Nanobody mutations at the interface with a DUF3225 domain-containing protein

The starting design is a 115-residue nanobody: QLQLVESGGGLVQAGGSMRLSCAASRKLQNYISGWHRQAPGKQRELVAKILDTIIEYADSVKGRFTISRDNTKNTVYLQMNSLKVEDTAVYYCAAIDLDDGQEYWGQGTQVTVSS

Its target is a DUF3225 domain-containing protein: MEEFDRASVEAEIRAEFEAYEAALGANDVERLTGFFWEDPRAARLSPGGGLYGHDQIAGFRKARDVSDIARELSEVRITAFSADFGTATCEYRRLGSGRRGAQSQVWMRRPEGWRIVSAHVSLDA

Here is the predicted structure of the unmutated complex.
Amino acid sequence: MEEFDRASVEAEIRAEFEAYEAALGANDVERLTGFFWEDPRAARLSPGGGLYGHDQIAGFRKARDVSDIARELSEVRITAFSADFGTATCEYRRLGSGRRGAQSQVWMRRPEGWRIVSAHVSLDA
Amino acid sequence: QLQLVESGGGLVQAGGSMRLSCAASRKLQNYISGWHRQAPGKQRELVAKILDTIIEYADSVKGRFTISRDNTKNTVYLQMNSLKVEDTAVYYCAAIDLDDGQEYWGQGTQVTVSS
């Protein structure tokens, strides 16, 4: 049985999740990329394919079309599984198109801070 | 929405070179862009794809073909060197929206390699 302050860890991950969402809304490419683990095992998956490793994710962020990126979140859930590991999940609707999606992020506490090690984003057609 | 128009195809002798171009009606940075080909009686196959600096080639064209992208012109190129008769096909430009997986295809351009 692992003991840790679940509420405290979940609050930390929620703060990182909210900072990520703010950076997304501002299209702060450097900040967005910095949330991802600097390791080839980091991944961001989406309907059009996956990005594997920090460099691929950074390239995507730099070039991304943000004309319909603003979104409303719902069902935001932060779940801690250990002192150093948890998930952030949500559903969303893009404000421009009305298209709906879902997102999951796996967050891990690294020596350099909390980092996303795996993410999956869906978006309806 | 996104429109893709290929150019540069035609007849070429084996061992020769040819460059295909694919002009897009909008920015390609949010898309996995690339080239596919379909030879008579065969299924369409991936030739090369590009997303930013990430490039993938079919094994059959590695070392002979080069894909590149000019983001200022919204254009994807396929440089084909050391062409073989088996490279004869209709070549299609394709772009896949990374976010939603929607596919966009050009009308295709014929490449014919004569011996």

Numbering runs sequentially along each chain rather than by an antibody scheme. From CDR3, binder Leu98 lies against target Gly48, Gly49, Leu51 and Phe60, while binder Asp99 forms salt bridges with target Arg44, Arg64 and Arg94. CDR1 rests on target Ala63 and Asp65, and CDR2 on target Gln56. All structures and outcomes here come from computation, and none has been measured.

1. N30D and I32L change an asparagine resting on target Asp65 and an isoleucine grazing target Gly48. The pair is predicted to be harmful, so the start remains the incumbent, the best design so far. No reliable pose emerges. Repulsion between the new aspartate and target Asp65 is plausible, but the two mutations cannot be separated.

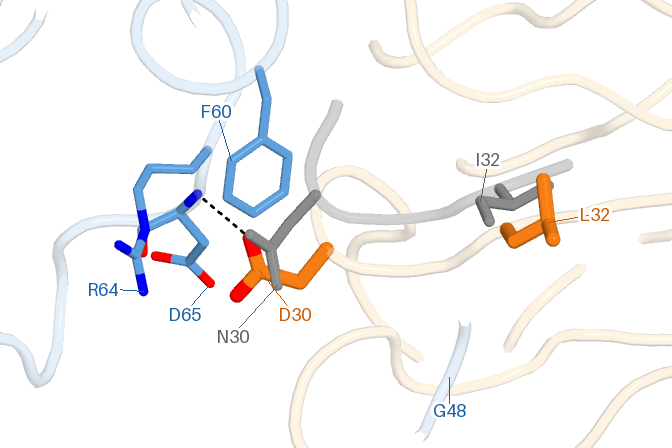
N30D and I32L near target Gly48, Phe60, Arg64 and Asp65, with old side chains gray, new ones orange and target residues blue. In every panel, a dashed line is a polar contact in that particular model; a bond that most other predictions lack is treated as absent in the text.

2. D100S replaces an aspartate that contacts target Leu123 and forms a salt bridge with target Arg99. The variant is predicted to bind far more tightly and becomes the incumbent. Ser100 touches target Ala125, binder Asp97 takes over the bridge to target Arg99, and binder Asp99 gains a backbone hydrogen bond with target Leu123. Although binder Leu98 loses some packing, a small neutral residue probably lets this acidic loop settle better.

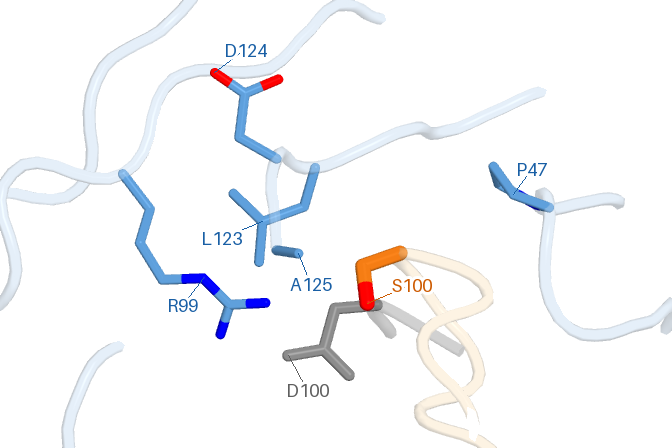
D100S with target Pro47, Arg99, Leu123 and Ala125.

3. D97K reverses the charge of the residue now paired with target Arg99. It is computed to be strongly unfavorable and is dropped. The binder cannot be placed with confidence, but the likely problem is one positive side chain facing another.

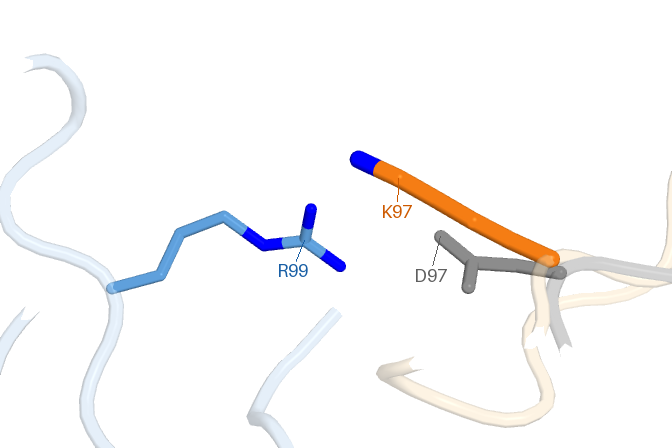
D97K beside target Arg99, with the variant laid onto the incumbent's pose.

4. D97Y exchanges the same partner of target Arg99 for a neutral aromatic. It is predicted to be harmless, and the incumbent stays. Tyr97 hydrogen-bonds to target Arg94 and lies against target Leu123, which may compensate for the missing salt bridge.

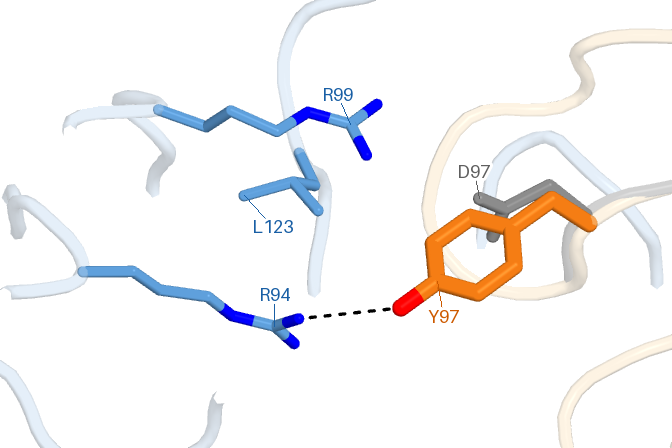
D97Y with target Arg94, Arg99 and Leu123.

5. I54V trims one carbon from the CDR2 side chain resting on target Gln56. The variant ranks about level and is not kept. Valine maintains the contact, suggesting that the extra carbon contributes little.

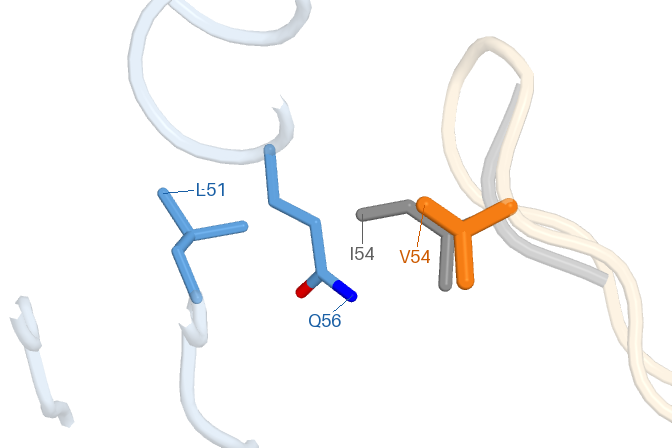
I54V beside target Leu51 and Gln56.

6. I32V shortens a residue skimming target Gly48 and Gly49, while D99E lengthens the acid held by target Arg44, Arg64 and Arg94. Predicted binding is essentially unchanged, and neither is carried forward. Glu99 retains all three salt bridges and the backbone bond to target Leu123, so the flexible arginines seem to accommodate either acid.

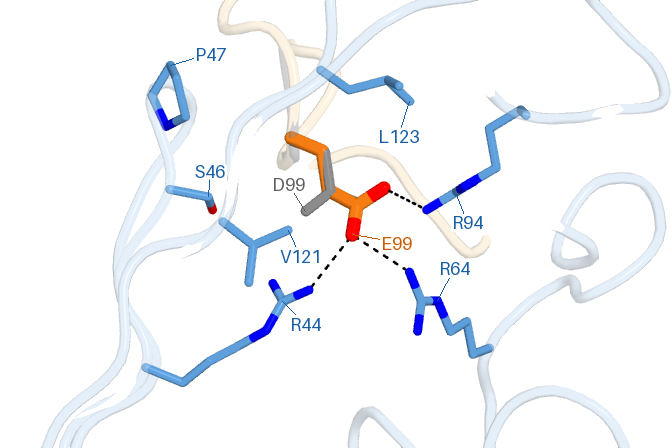
D99E among target Arg44, Arg64, Arg94 and Leu123.

7. N30E replaces an asparagine that, in the incumbent, hydrogen-bonds to the backbone of target Asp65. The variant is predicted to bind more weakly and is set aside. Glu30 loses that bond and hardly reaches the aspartate. Its side chain lacks the amide's hydrogen-bond donor and brings a like charge, either of which could explain the result.

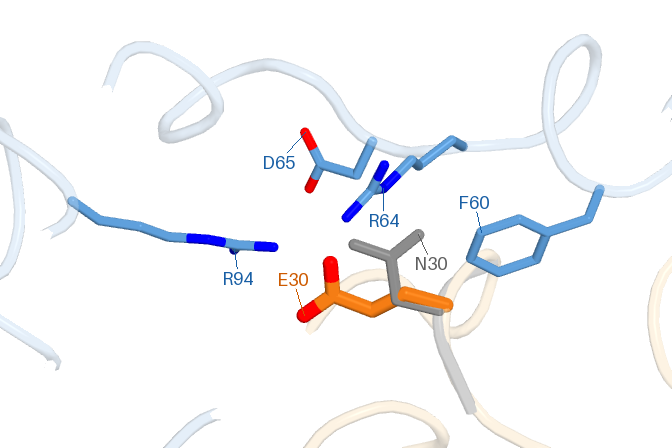
N30E near target Phe60, Arg64, Asp65 and Arg94.

8. D52A removes a CDR2 acid lying against target Ala63, and T53I changes a neighbor with no persistent contact. Together they are predicted to be helpful, and both join the incumbent. Ala52 only brushes the target helix, Ile53 rests on target Gly59, and binder Asp99 loses its bridge to target Arg94. The gain could reflect removing a charge from a nonpolar surface, the added packing, or both.

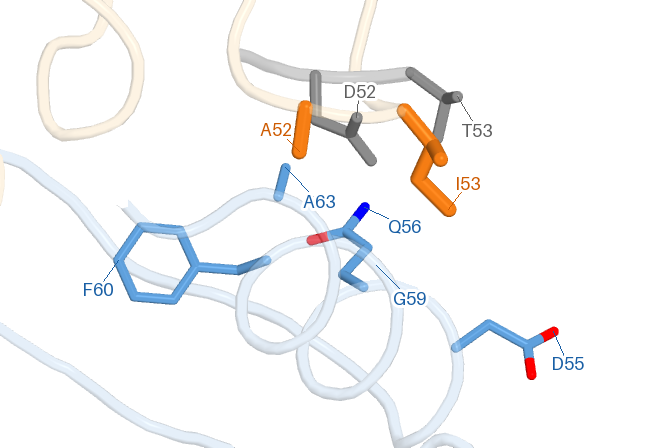
D52A and T53I alongside target Gln56, Gly59, Phe60 and Ala63.

9. G101Q adds a side chain where CDR3 lightly touches target Pro47 and Gly48. It is predicted to destabilize the complex severely, so glycine stays. There is no dependable pose to inspect. The loop may lack room for glutamine, or need a backbone shape that glycine adopts more easily.

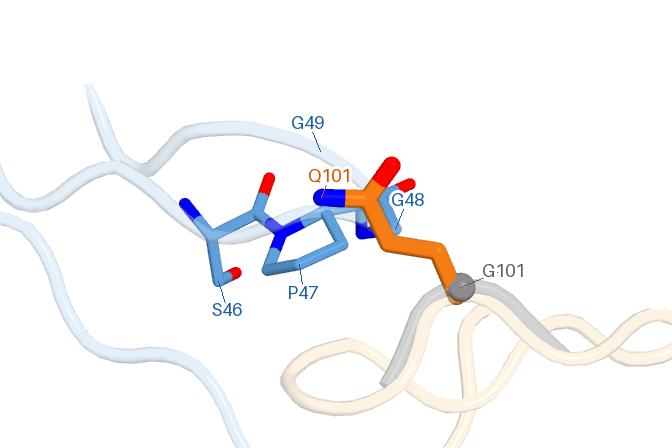
G101Q laid onto the incumbent's pose, near target Ser46, Pro47, Gly48 and Gly49.

10. L98K replaces the leucine that covers target Gly49 and Phe60 and bonds through its backbone to target Ser46 and Gly48. The variant ranks far lower and is discarded. Lys98 still packs and makes hydrogen bonds, but its charge sits close to target Arg44. That repulsion, with the cost of placing an amine on a nonpolar patch, probably outweighs those contacts.

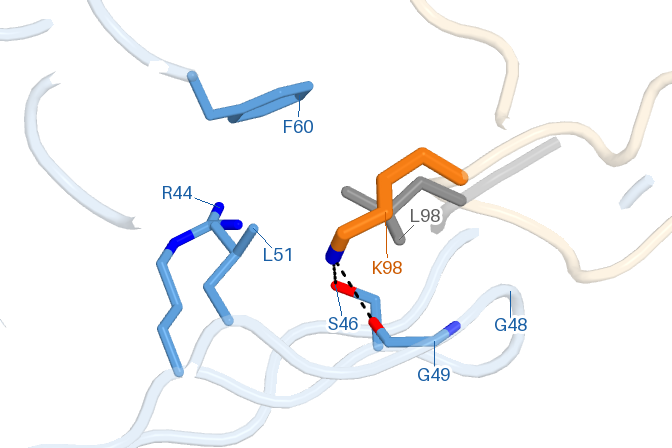
L98K with target Arg44, Ser46, Gly49, Leu51 and Phe60.

11. D99N neutralizes the acid bridging target Arg44 and Arg64, and Q102N shortens a residue resting on target Ala125. The pair is predicted to be very harmful and is not retained. Asn99 keeps the backbone bond to target Leu123, but the salt bridges give way to a hydrogen bond with target Arg44. Asn102 scarcely reaches target Ala125. Lost charge pairing is the likelier cause, though it is not tested alone.

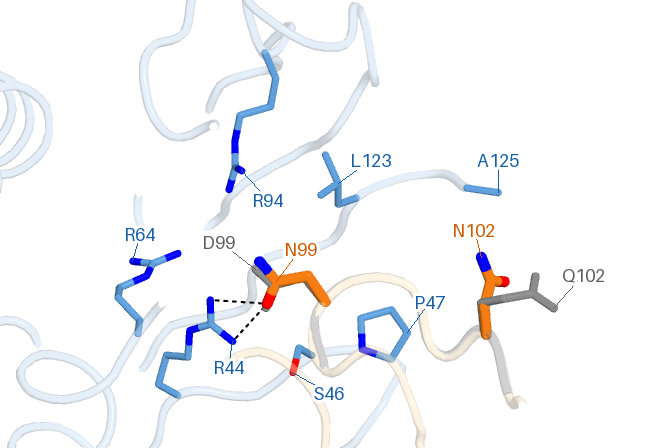
D99N and Q102N with target Arg44, Arg64, Leu123 and Ala125.

12. I53H swaps out the isoleucine lying on target Gly59. It is computed to be neutral, leaving the incumbent in place. His53 makes no lasting contact with the target, which suggests that packing from this position is dispensable.

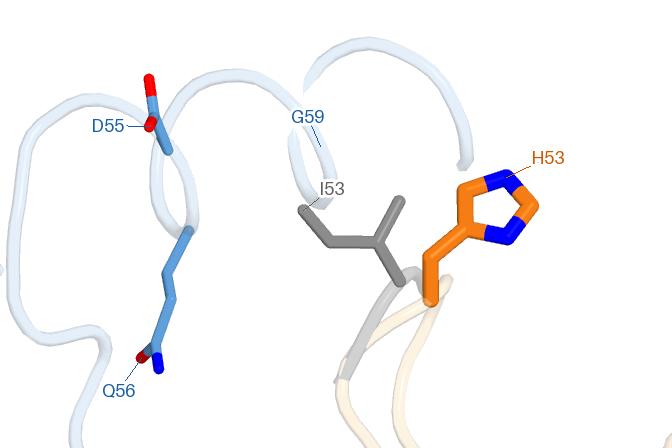
I53H near target Asp55, Gln56 and Gly59.

13. K27Y changes a lysine just touching target Asp65, and I54N changes the isoleucine against target Gln56. The variant is predicted to bind much more weakly and is dropped. Both new residues keep similar contacts, so these do not explain the loss. Position 54 may prefer a nonpolar side chain, as valine is tolerated, but Tyr27 could also be responsible.

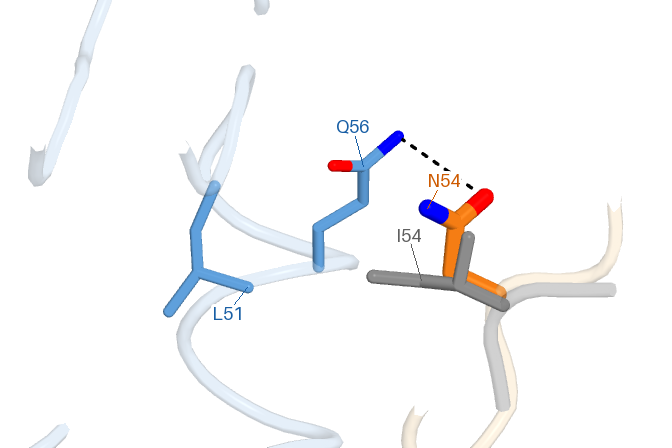
I54N beside target Leu51 and Gln56.

14. Q29F enlarges a residue resting on target Ala63, while S100H enlarges the serine lightly contacting target Pro47, Arg99 and the target's last three residues. The combination is computed to be highly unfavorable, and neither is kept. The pose is too uncertain to interpret, though crowding at either site is possible.

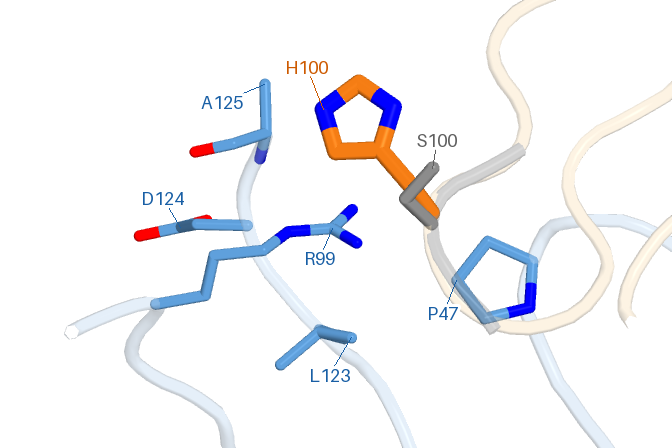
S100H with target Pro47, Arg99, Leu123, Asp124 and Ala125.

15. N30S shortens the asparagine bonded to target Asp65, and S100D returns aspartate to the spot where serine brushes target Arg99 and Leu123. The variant ranks much lower, and the incumbent stands. Ser30 loses the hydrogen bond and meets target Phe60 and Ala63. Asp100 regains its bridge to target Arg99, while binder Leu51, Ile53 and Ile96 lose packing. Variant 2 suggests that Asp100 is costly despite that bridge, although Ser30 may contribute.

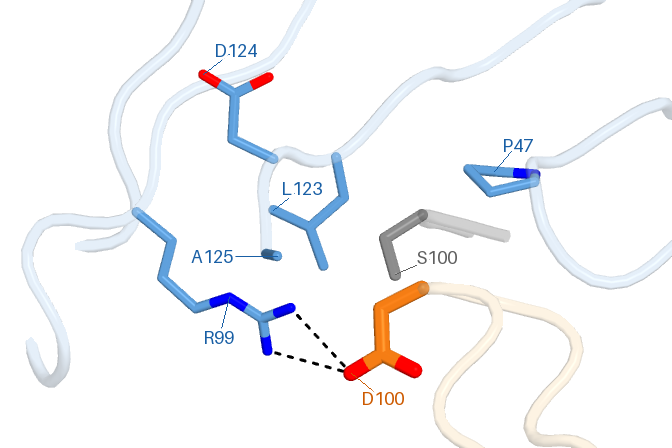
S100D with target Pro47, Arg99, Leu123, Asp124 and Ala125.

16. D97Y again replaces the aspartate paired with target Arg99, now with binder Ala52 and Ile53 present. It is predicted to make little difference and is not adopted. Tyr97 hydrogen-bonds to target Arg94, and binder Asp99 recovers its bridge to that arginine, apparently balancing the lost pairing.

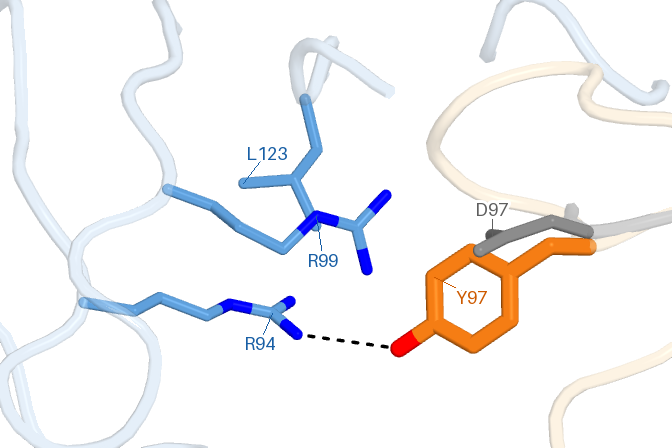
D97Y near target Arg94, Arg99 and Leu123.

17. I53T restores threonine in place of the isoleucine on target Gly59, and D97E lengthens the acid paired with target Arg99. The pair is predicted to stabilize the complex, and both are kept. Thr53 has no steady contact, while Glu97 maintains the salt bridge. Binder Asp99 bridges to target Arg94 again, and binder Ser100 settles against target Leu123. The longer acid may let CDR3 sit better, but its effect is not isolated.

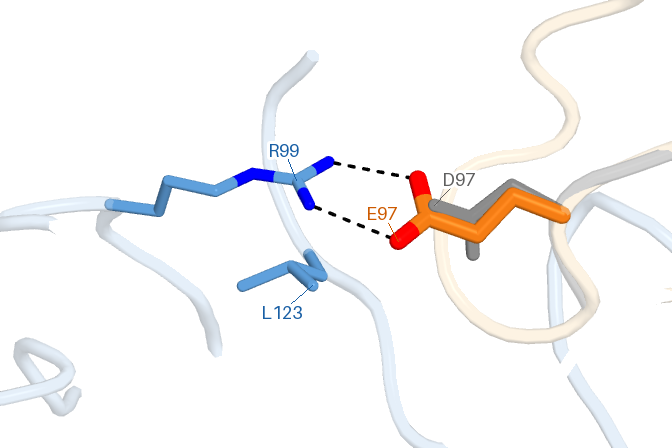
D97E beside target Arg99 and Leu123.

The best design overall is variant 17, which carries D52A, D97E and D100S relative to the start. It has a confidently modelled interface and is predicted to bind far more tightly than the start: QLQLVESGGGLVQAGGSMRLSCAASRKLQNYISGWHRQAPGKQRELVAKILATIIEYADSVKGRFTISRDNTKNTVYLQMNSLKVEDTAVYYCAAIELDSGQEYWGQGTQVTVSS

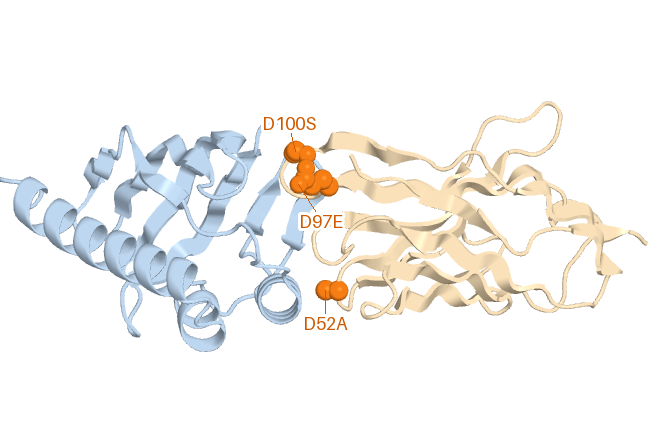
The whole final complex, with the target pale blue, the binder pale orange and side chains that differ from the start as orange spheres.

Against this target, the predictions favor an interface centered on CDR3. Binder position 98 suits a hydrophobic side chain over target Gly49 and Phe60, and position 99 suits either acid facing target Arg44, Arg64 and Arg94. The best design reaches target Arg99 with glutamate at 97, though tyrosine there does about as well as aspartate. Small, neutral residues are favored beside these anchors, with serine at 100 and glycine at 101.

Around that core, the favored design keeps binder Asn30 bonded to the backbone of target Asp65, binder Gln29 on target Ala63, binder Leu51 on target Phe60, and a branched nonpolar residue at 54 against target Gln56. The predictions argue against lysine at binder positions 97 or 98, an acid at 30 or 100, added bulk at 101, and probably the loss of charge at 99. Even on this arginine-rich surface, negative charge is favored only in particular places, and a residue that makes a salt bridge can still be worth replacing.